# A two-helix binder on the loops of a flavodoxin reductase

The binder covered a surface of loops and helix ends, with exposed leucine and proline side chains and backbone groups open to hydrogen bonding. This surface belonged to a flavodoxin reductase family 1 protein (vanillate O-demethylase oxidoreductase) from Pseudomonadota. Every structure and binding verdict here was predicted by computation, not measured.

Target sequence: MSILNVKVADVEQVTDVVKHFTLVQENGEPLPHFSGGSHVVVSMNINGRIHRNPYSLMGSTANTDSYHISVRKQENSRGGSVFMHEQVKPGSRLQITYPVNLFAISKMGRRHILIAGGIGITPFMSQIADLNRLGYDYELHYAYRSPENAAFREKLEAMCGDRVHFYVESEGGRLDIPDLLSHQPLGTHVYICGPDPMVKALHINAKELGWPENHVHSEEFTAPPVGDEFKVQLKQSGVELVVPGDMSMLEAMEEAGIDAPFLCRGGACGRCEQQVLECDGVIMHNDHYLSDAEKASGNSIMPCVSRAKCSRLVLDF

Starting binder: DEYLEDLEEAEEEFEEELEALYEEYEEAIENADDEERRKLMKRFYKRYERLYRRYQRRRRRLRRR

This is the structural model for those sequences.
């Protein structure tokens, strides 16, 4: 719907597996303003099919002459990150959505604890820009596997000063989440973006320690996985479609002209949720929105990232 | 603009109630050992949740107008 036509102004190799892309509007106008924690969805034409992946905006929120995203290359994927790494160069043209913020800094927070794992650092780069500009009390805790995976470390040291703490797994660095959560003053909010086990550990420990749910914030994006082809019947509209192995169910619905709900396209927000009426096989849940009990029930699916291993799936849509 | 004024009023009242709640608990929490601190924080957040739910219900009512 609301689409921005952008051109890649610059590409930087940040680590062996992470590239940083600078995007400018093709028409030369400044890009829309955004707040820290925003993302955009990038459309990529891969072998004649349009793949759409979310990427967090990293740059200044005050100066939007350009947008900044980073992409970690994942070889065992449907190819979006590989396309960004191998095909996208300075001068390349892309379409992106307007920014949407599903991971905002709460104005009610008296202190903000930011916890990043790996590429999950990217939304915090724009959040920190806002926190610094507004003079908010914060700390950043950034965990990554090894020194060669230290994306943006020098920039973060410059931006945060004494407020940033690094945890390098290969050097024995380990963030003690229960300890960190136990020693915060009243009114502290915590924000996490990183690997699923890390996010789950935060939520479990925060709950055990009595943190209110609205003080604990998380964002996880997953690229839609490759899988087996299957058929979907949309009960209310009477449409039947085939989901190819290299497309998400949401993307297949859109290709068929179906106006299906979505927002993040990364399994985080729940906007795409659909009710399952029938499945003659197994639902492969890849979202970060449904509870374990909800996933086990088989009554719902997130078409943006989840699939079925079945010959036929029926949705109440 | 009556809706925006009513919304701002609701928010200000919530913030004032929340600040009063902070003042009630902060000194006790600063002076508590770890066990008592945990109990006080749980009591504080229980009262916080009641204030927050009341505020959210008020916002929903204003939105319907």
């Amino acid at each position: 719907m609301s689409i921005l036509n952008v051109k890649v102004a610059d590409v930087e190799q940040v680590t062996d597996v992470v590239k940083h892309f600078t995007l400018v509007q093709e028409n030369g106008e400044p890009l829309p303003h955004f707040s820290g924690g925003s993302h955009v969805v990038v459309s990529m034409n891969i072998n004649g099919r349009i793949h759409r992946n979310p990427y967090s905006l990293m740059g200044s929120t005050a100066n939007t002459d350009s947008y900044h995203i980073s992409v970690r290359k994942q070889e065992n994927s449907r190819g979006g990150s590989v396309f960004m790494h191998e095909q996208v160069k300075p001068g390349s043209r892309l379409q992106i959505t307007y920014p949407v913020n599903l991971f905002a800094i709460s104005k009610m927070g008296r202190r903000h604890i930011l916890i990043a794992g790996g590429i999950g650092i990217t939304p915090f780069m724009s959040q920190i820009a806002d926190l610094n500009r507004l003079g908010y009390d914060y700390e950043l805790h950034y965990a990554y596997r090894s020194p060669e995976n230290a994306a943006f470390r020098e920039k973060l040291e410059a931006m945060c000063g004494d407020r940033v703490h690094f945890y390098v797994e290969s050097e024995g660095g380990r963030l003690d989440i229960p300890d960190l959560l136990s020693h915060q003053p009243l009114g502290t909010h915590v924000y996490i973006c990183g690997p699923d086990p890390m996010v789950k550990a935060l939520h479990i420990n925060a709950k055990e320690l009595g943190w209110p749910e609205n003080h604990v914030h998380s964002e996880e994006f997953t690229a839609p996985p490759v899988g087996d082809e299957f058929k979907v019947q949309l009960k209310q509209s009477g449409v039947e479609l085939v989901v190819p192995g290299d497309m998400s169910m949401l993307e297949a619905m859109e290709e068929a002209g179906i106006d299906a709900p979505f927002l993040c396209r990364g399994g985080a927000c729940g906007r795409c949720e659909q009710q399952v009426l029938e499945c003659d096989g197994v639902i492969m849940h890849n979202d970060h929105y449904l509870s374990d009990a909800e996933k086990a029930s088989g009554n719902s699916i997130m078409p943006c990232v989840s699939r079925a291993k079945c010959s036929r799936l029926v949705l109440d849509f | 603009d009556e809706y925006l004024e009513d919304l701002e009023e609701a928010e200000e009242e919530f913030e004032e109630e929340l600040e009063a709640l902070y003042e009630e608990y902060e000194e006790a929490i600063e002076n508590a050992d770890d066990e008592e601190r945990r109990k006080l924080m749980k009591r504080f957040y229980k009262r916080y949740e009641r204030l927050y739910r009341r505020y959210q219900r008020r916002r929903r009512r204003l939105r319907r107008r």

The binder had 65 residues, so all numbers above 100 denote target residues. Its helix 1 placed F14 against M108, and Y22 against R110, L186 and G187. Helix 2 brought M41, F44 and Y45 to L186, and Y45 and Y48 to P212 and H215. Each variant was compared with its parent, the best design up to that point.

## Helix 2 across the target loops

In variant 1, the predicted effect of Y45R and Y52K on binding was severely detrimental. Y45 had spanned L186, P212 and H215 while hydrogen bonding to the G187 backbone, and Y52 had rested on M108. The variant could not be placed reliably, perhaps because flexible, charged chains replaced rings on a largely nonpolar surface.

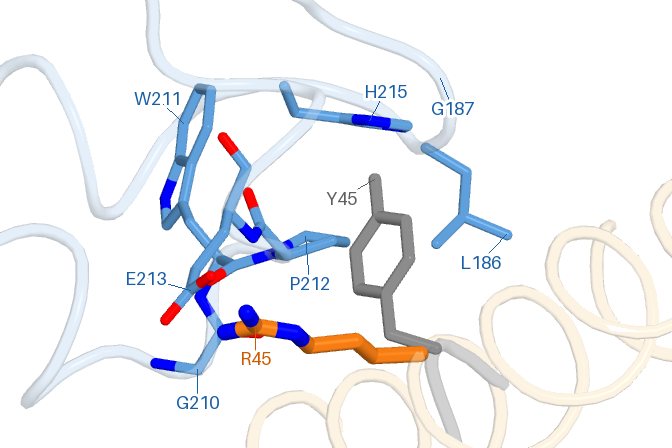
Y45R, laid onto the parent's pose near L186, G187, P212 and H215, with the old side chain gray, the new one orange and target residues blue. The close-ups each come from a single predicted structure, whose polar contacts are dashed; the text counts only contacts that most of the models share.

Once Y45L and R65Q were made, variant 2 was expected to grip the target far more loosely. No dependable complex emerged. Since R65 had made no lasting contact, the likelier cause was leucine at 45, hydrophobic but lacking tyrosine's reach and hydroxyl.

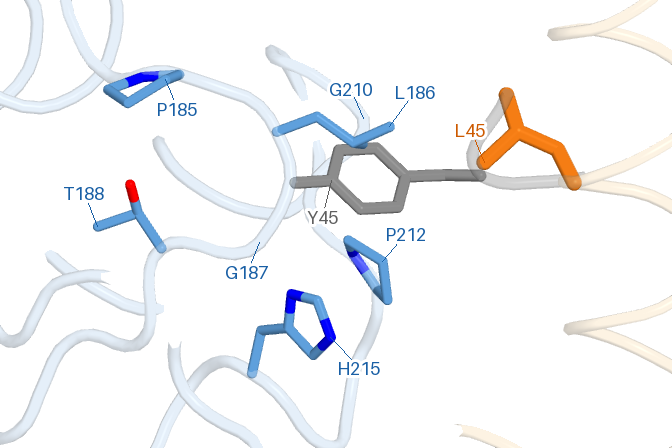
Y45L beside target L186, G187, P212 and H215.

When it came to Y45F and E49A in variant 3, predicted binding got much worse. E49 had only grazed P212, and phenylalanine preserved the ring at 45, yet the binder found no settled position. This suggested that the hydrogen bond to G187 mattered, although E49A could have contributed.

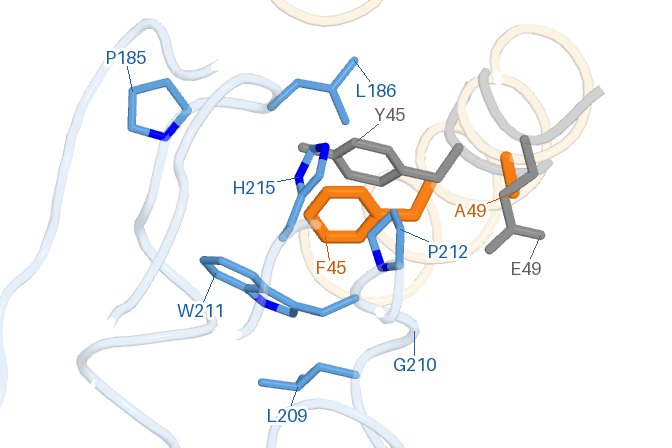
Y45F and E49A near target L186, G210, P212 and H215.

M41Q with Y52E, variant 4, was likely a setback for modeled binding. Q41 exchanged methionine's contact with L186 for hydrogen bonds to the L181 and Q184 backbone, while E52 left M108 to bond with N214. The new polar contacts apparently did not repay the losses, which included the bond from Y45 to G187.

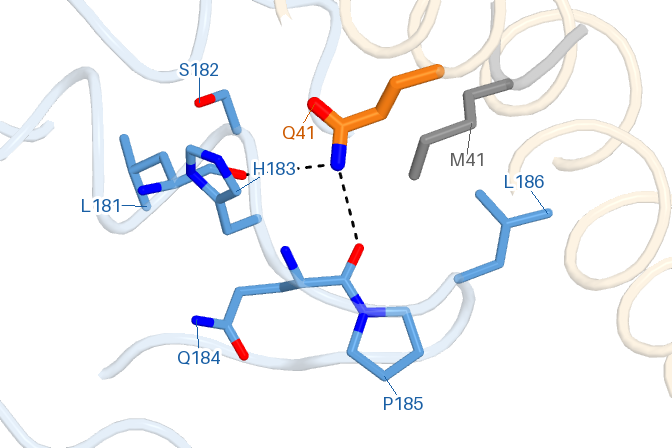
M41Q among target L181, S182, Q184 and L186.

What was modeled in variant 5 was E15F with E49K, and the pair appeared to enhance binding greatly. Where glutamate had hardly reached P212, K49 lay against it and hydrogen bonded to the G210 backbone. Lysine suited such a site, offering a nonpolar stem and a donor at its tip. Position 15 made no stable contact before or after, so K49 was the more plausible contributor, though it was not tested alone. Elsewhere, Y25 gained contact with L186 and E26 lost its salt bridge to R110. This variant became the parent.

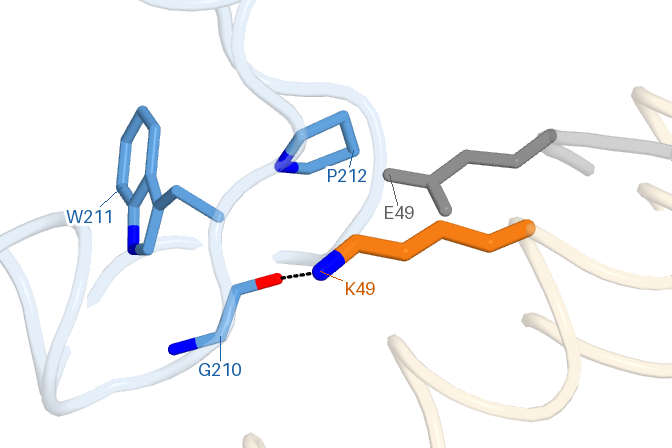
E49K beside target G210, W211 and P212.

## The middle turns of helix 2

The computed effect of E19D and Y48F on binding, in variant 6, was neutral. Position 19 stayed off the target. F48 still leaned on P212 and H215 but lacked the hydrogen bond that Y48 made to H215 in this parent, suggesting that the ring did most of the work.

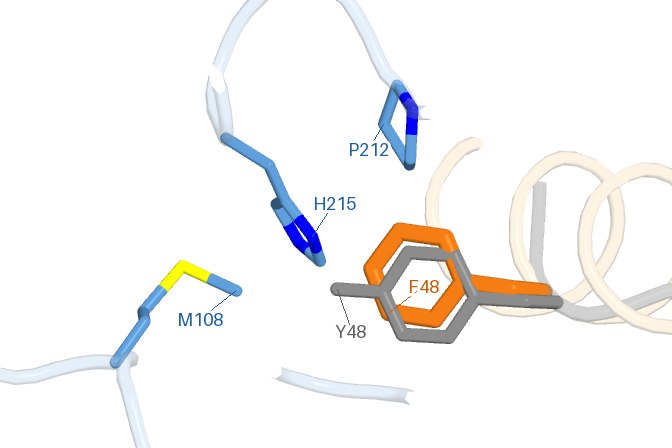
Y48F with target M108, P212 and H215.

With M41L and Y48S in place, variant 7 was predicted to hold the target much more loosely. M41 had touched S182 and L209, and Y48 had covered P212 and H215. No trustworthy arrangement remained; serine was probably too small to replace the ring, though branched leucine may also have fitted poorly.

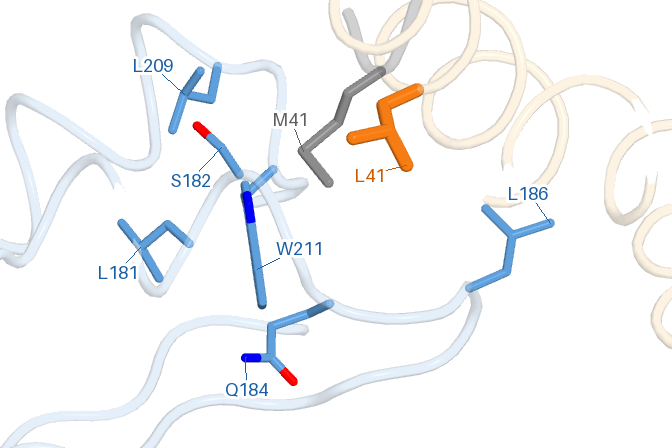
M41L near target L181, S182, L186 and L209.

As for M41L and Y45W in variant 8, modeled binding got far worse. The binder shifted, and residue 41 moved from S182 and L209 to L186. W45 still reached L186 and P212 but made no bond to G187. A larger ring seemed a poor replacement for tyrosine, and new salt bridges to K107 and R110 did not rescue the pair.

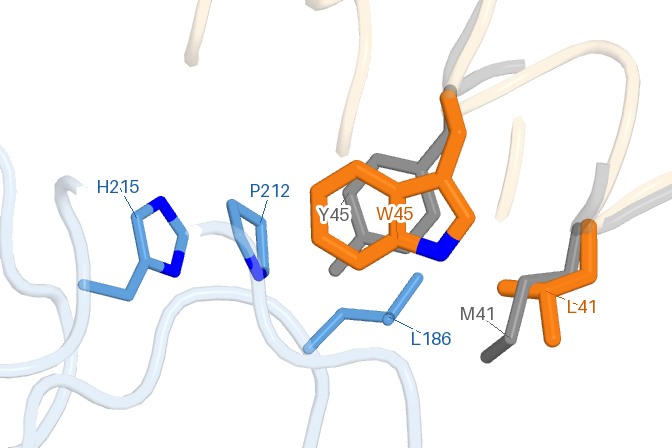
Y45W and M41L near target L186, P212 and H215, with the old binder laid onto the new pose.

M41W with Y45M, variant 9, was likely a major setback for predicted binding. The complex was too uncertain to read. Methionine could not reproduce the bond from Y45 to G187, and tryptophan may have crowded the space by S182 and L209.

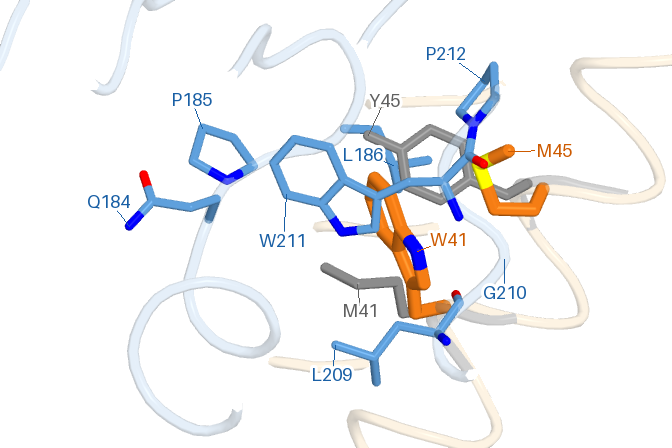
Y45M and M41W, laid onto the parent's pose near target L186, L209 and P212.

Variant 10 modeled F44Y with Y48F, which appeared to leave binding essentially unaffected. Either ring at 44 met L186, and F48 again kept P212 and H215. Neither hydroxyl seemed to count for much.

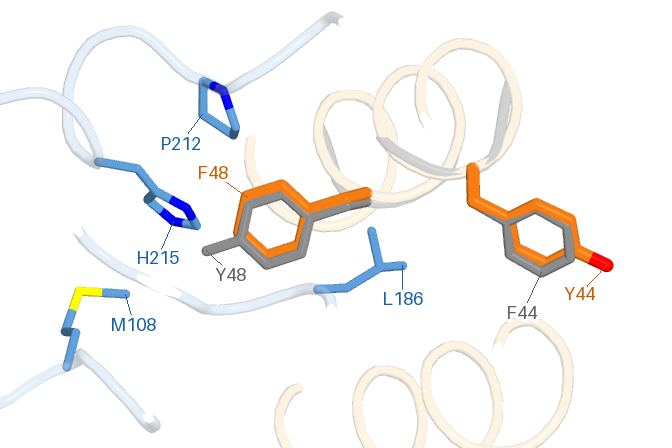
Y48F and F44Y with target M108, L186, P212 and H215.

## Helix 1 and the surface from L186 to H215

In variant 11, the predicted effect of Y22Q and F44A on binding was favorable. Y22 had lain across R110, L186 and G187; Q22 instead touched P185 and hydrogen bonded to the L186 backbone. A44, though small, still met L186. F15 now reached R110, and R37 and K42 gained bonds to the target backbone. Removing two bulky rings may have let the helices settle around the loop, but the substitutions were not separated. Both were carried forward in the new parent.

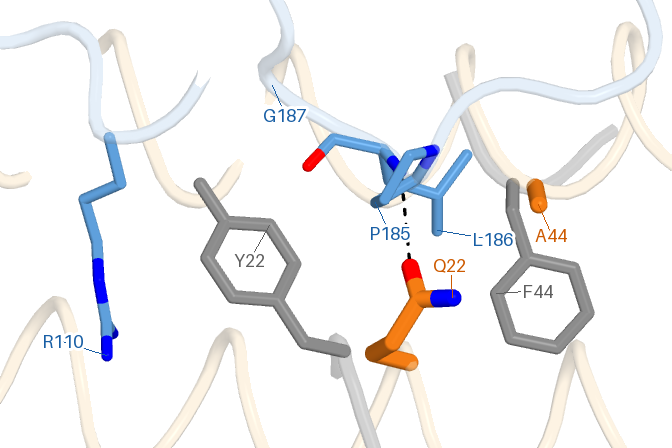
Y22Q and F44A around target R110, P185, L186 and G187.

Once E2R and D6Q were made, variant 12 was expected to grip about as tightly as its parent, which was retained. Neither position engaged the target before or after, which probably explained the indifference to charge.

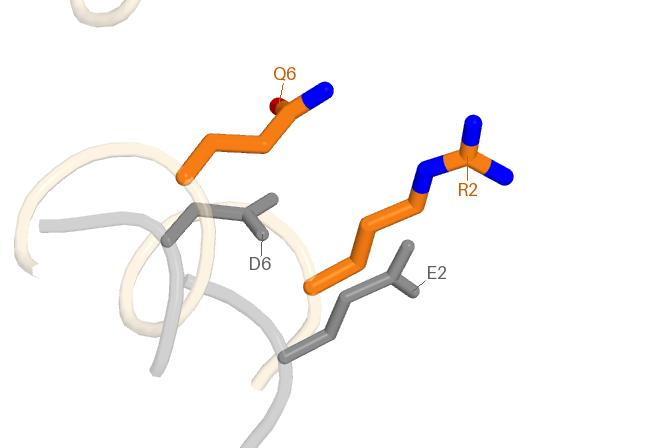
E2R and D6Q, with no target residue close enough to draw.

When it came to Y25N and A44Y in variant 13, computed binding got worse. Y25 had pressed on L186, whereas the shorter N25 scarcely reached it. Y44 kept contact with L186, but K42 lost its backbone bond to L209. Tyrosine at 44 had been tolerated in place of phenylalanine, so the cost may have come from losing the ring at 25, giving up alanine's small size, or both.

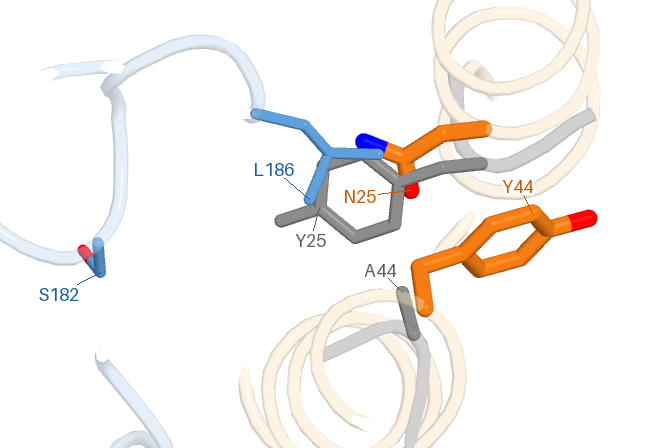
Y25N and A44Y near target S182 and L186.

Y25M with Y48H, variant 14, was likely a severe setback for modeled binding. The parent's rings had covered L186 on one side and G187, P212 and H215 on the other. Without a credible new complex, poorer packing by the smaller, more polar histidine was only one possible explanation.

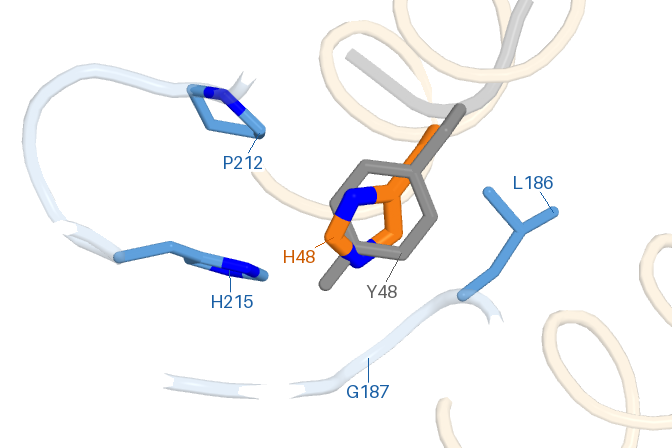
Y48H beside target L186, G187, P212 and H215.

Modeled in variant 15 were L18F and L21E, which appeared to impair binding. L18 had only brushed L186, and F18 spread over R110, L186 and G187. However, E21 largely gave up leucine's contact with L186, and F15 lost R110. A carboxylate probably suited that hydrophobic neighborhood badly, and F18 may have displaced F15.

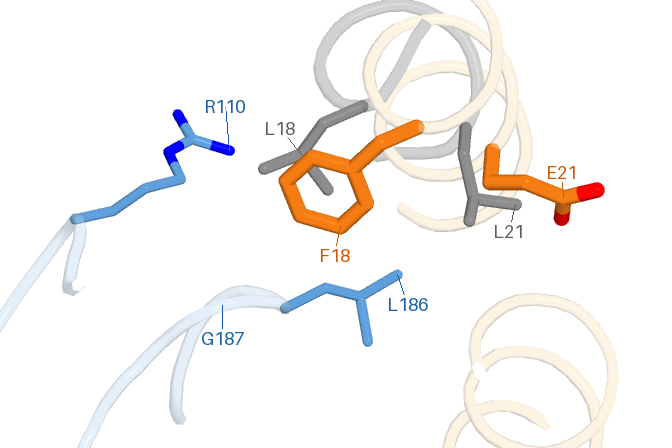
L18F and L21E near target R110, L186 and G187.

The predicted effect of Y48H and Y55I on binding, in variant 16, was strongly detrimental. Y55 had rested on M108, and Y48 on G187, P212 and H215; afterward the binder had no reliable placement. The repeated result cast suspicion on histidine at 48, although each variant carrying it had also lost another tyrosine.

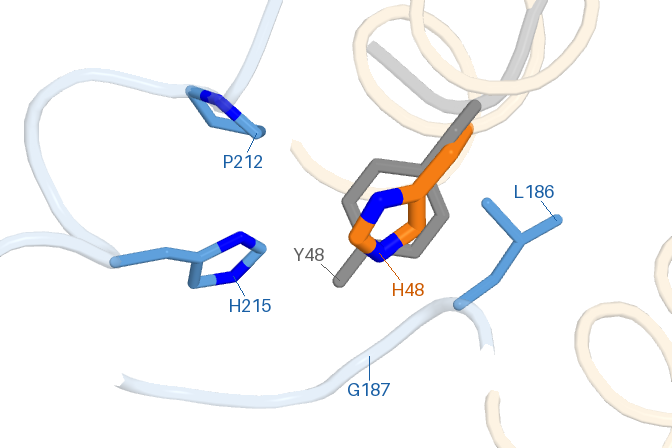
Y48H with target L186, G187, P212 and H215.

Once L18T and Y48F were made, variant 17 was expected to grip more loosely than its parent. T18 lost leucine's slight touch on L186, while F48 kept its packing, added L186 and dropped the bond to H215. F15 also left R110, and Y52 left H215. The earlier neutral variants with Y48F pointed toward L18T, although the hydroxyl might have mattered more in this parent.

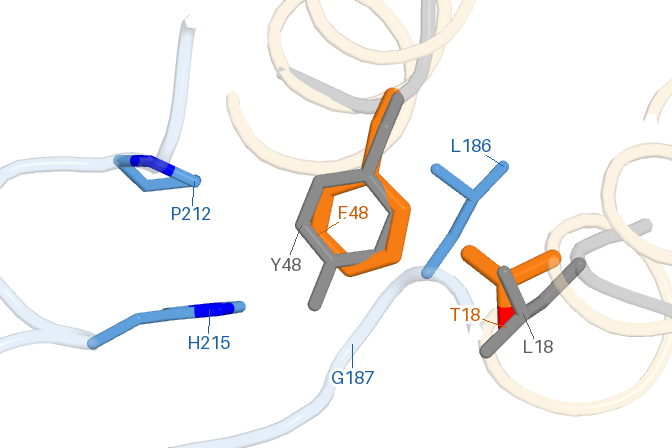
Y48F and L18T near target L186, G187, P212 and H215.

## The interface as a whole

The best design overall was variant 11, which carried E15F, Y22Q, F44A and E49K and was predicted to bind far better than the starting design.

Final binder: DEYLEDLEEAEEEFFEELEALQEEYEEAIENADDEERRKLMKRAYKRYKRLYRRYQRRRRRLRRR

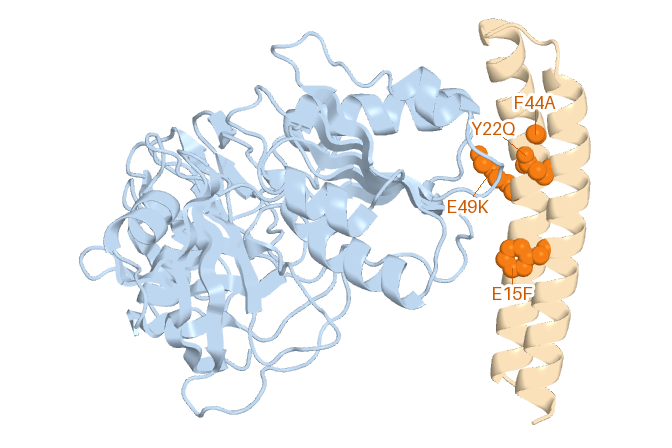
The final complex, with the target pale blue, the binder pale orange and side chains that differ from the start as orange spheres.

The predictions favored tyrosine at binder position 45, bridging L186 and P212 and bonding to the G187 backbone. Every variant that replaced it fared far worse, though each carried a second substitution. At 48 they favored a six-membered aromatic ring over P212 and H215, with tyrosine the safer choice. Around this core they preferred K49 and Q22 reaching the loop backbones, methionine at 41, and alanine at 44 when paired with Q22. L21 and Y25 supplied hydrophobic cover for L186, as F14, F15 and Y55 did for M108.

The predictions argued against serine or histidine at 48, and against short polar or charged side chains at 18, 21 and 25. Added salt bridges or hydrogen bonds did not pay when the central packing and the bond to G187 were disturbed.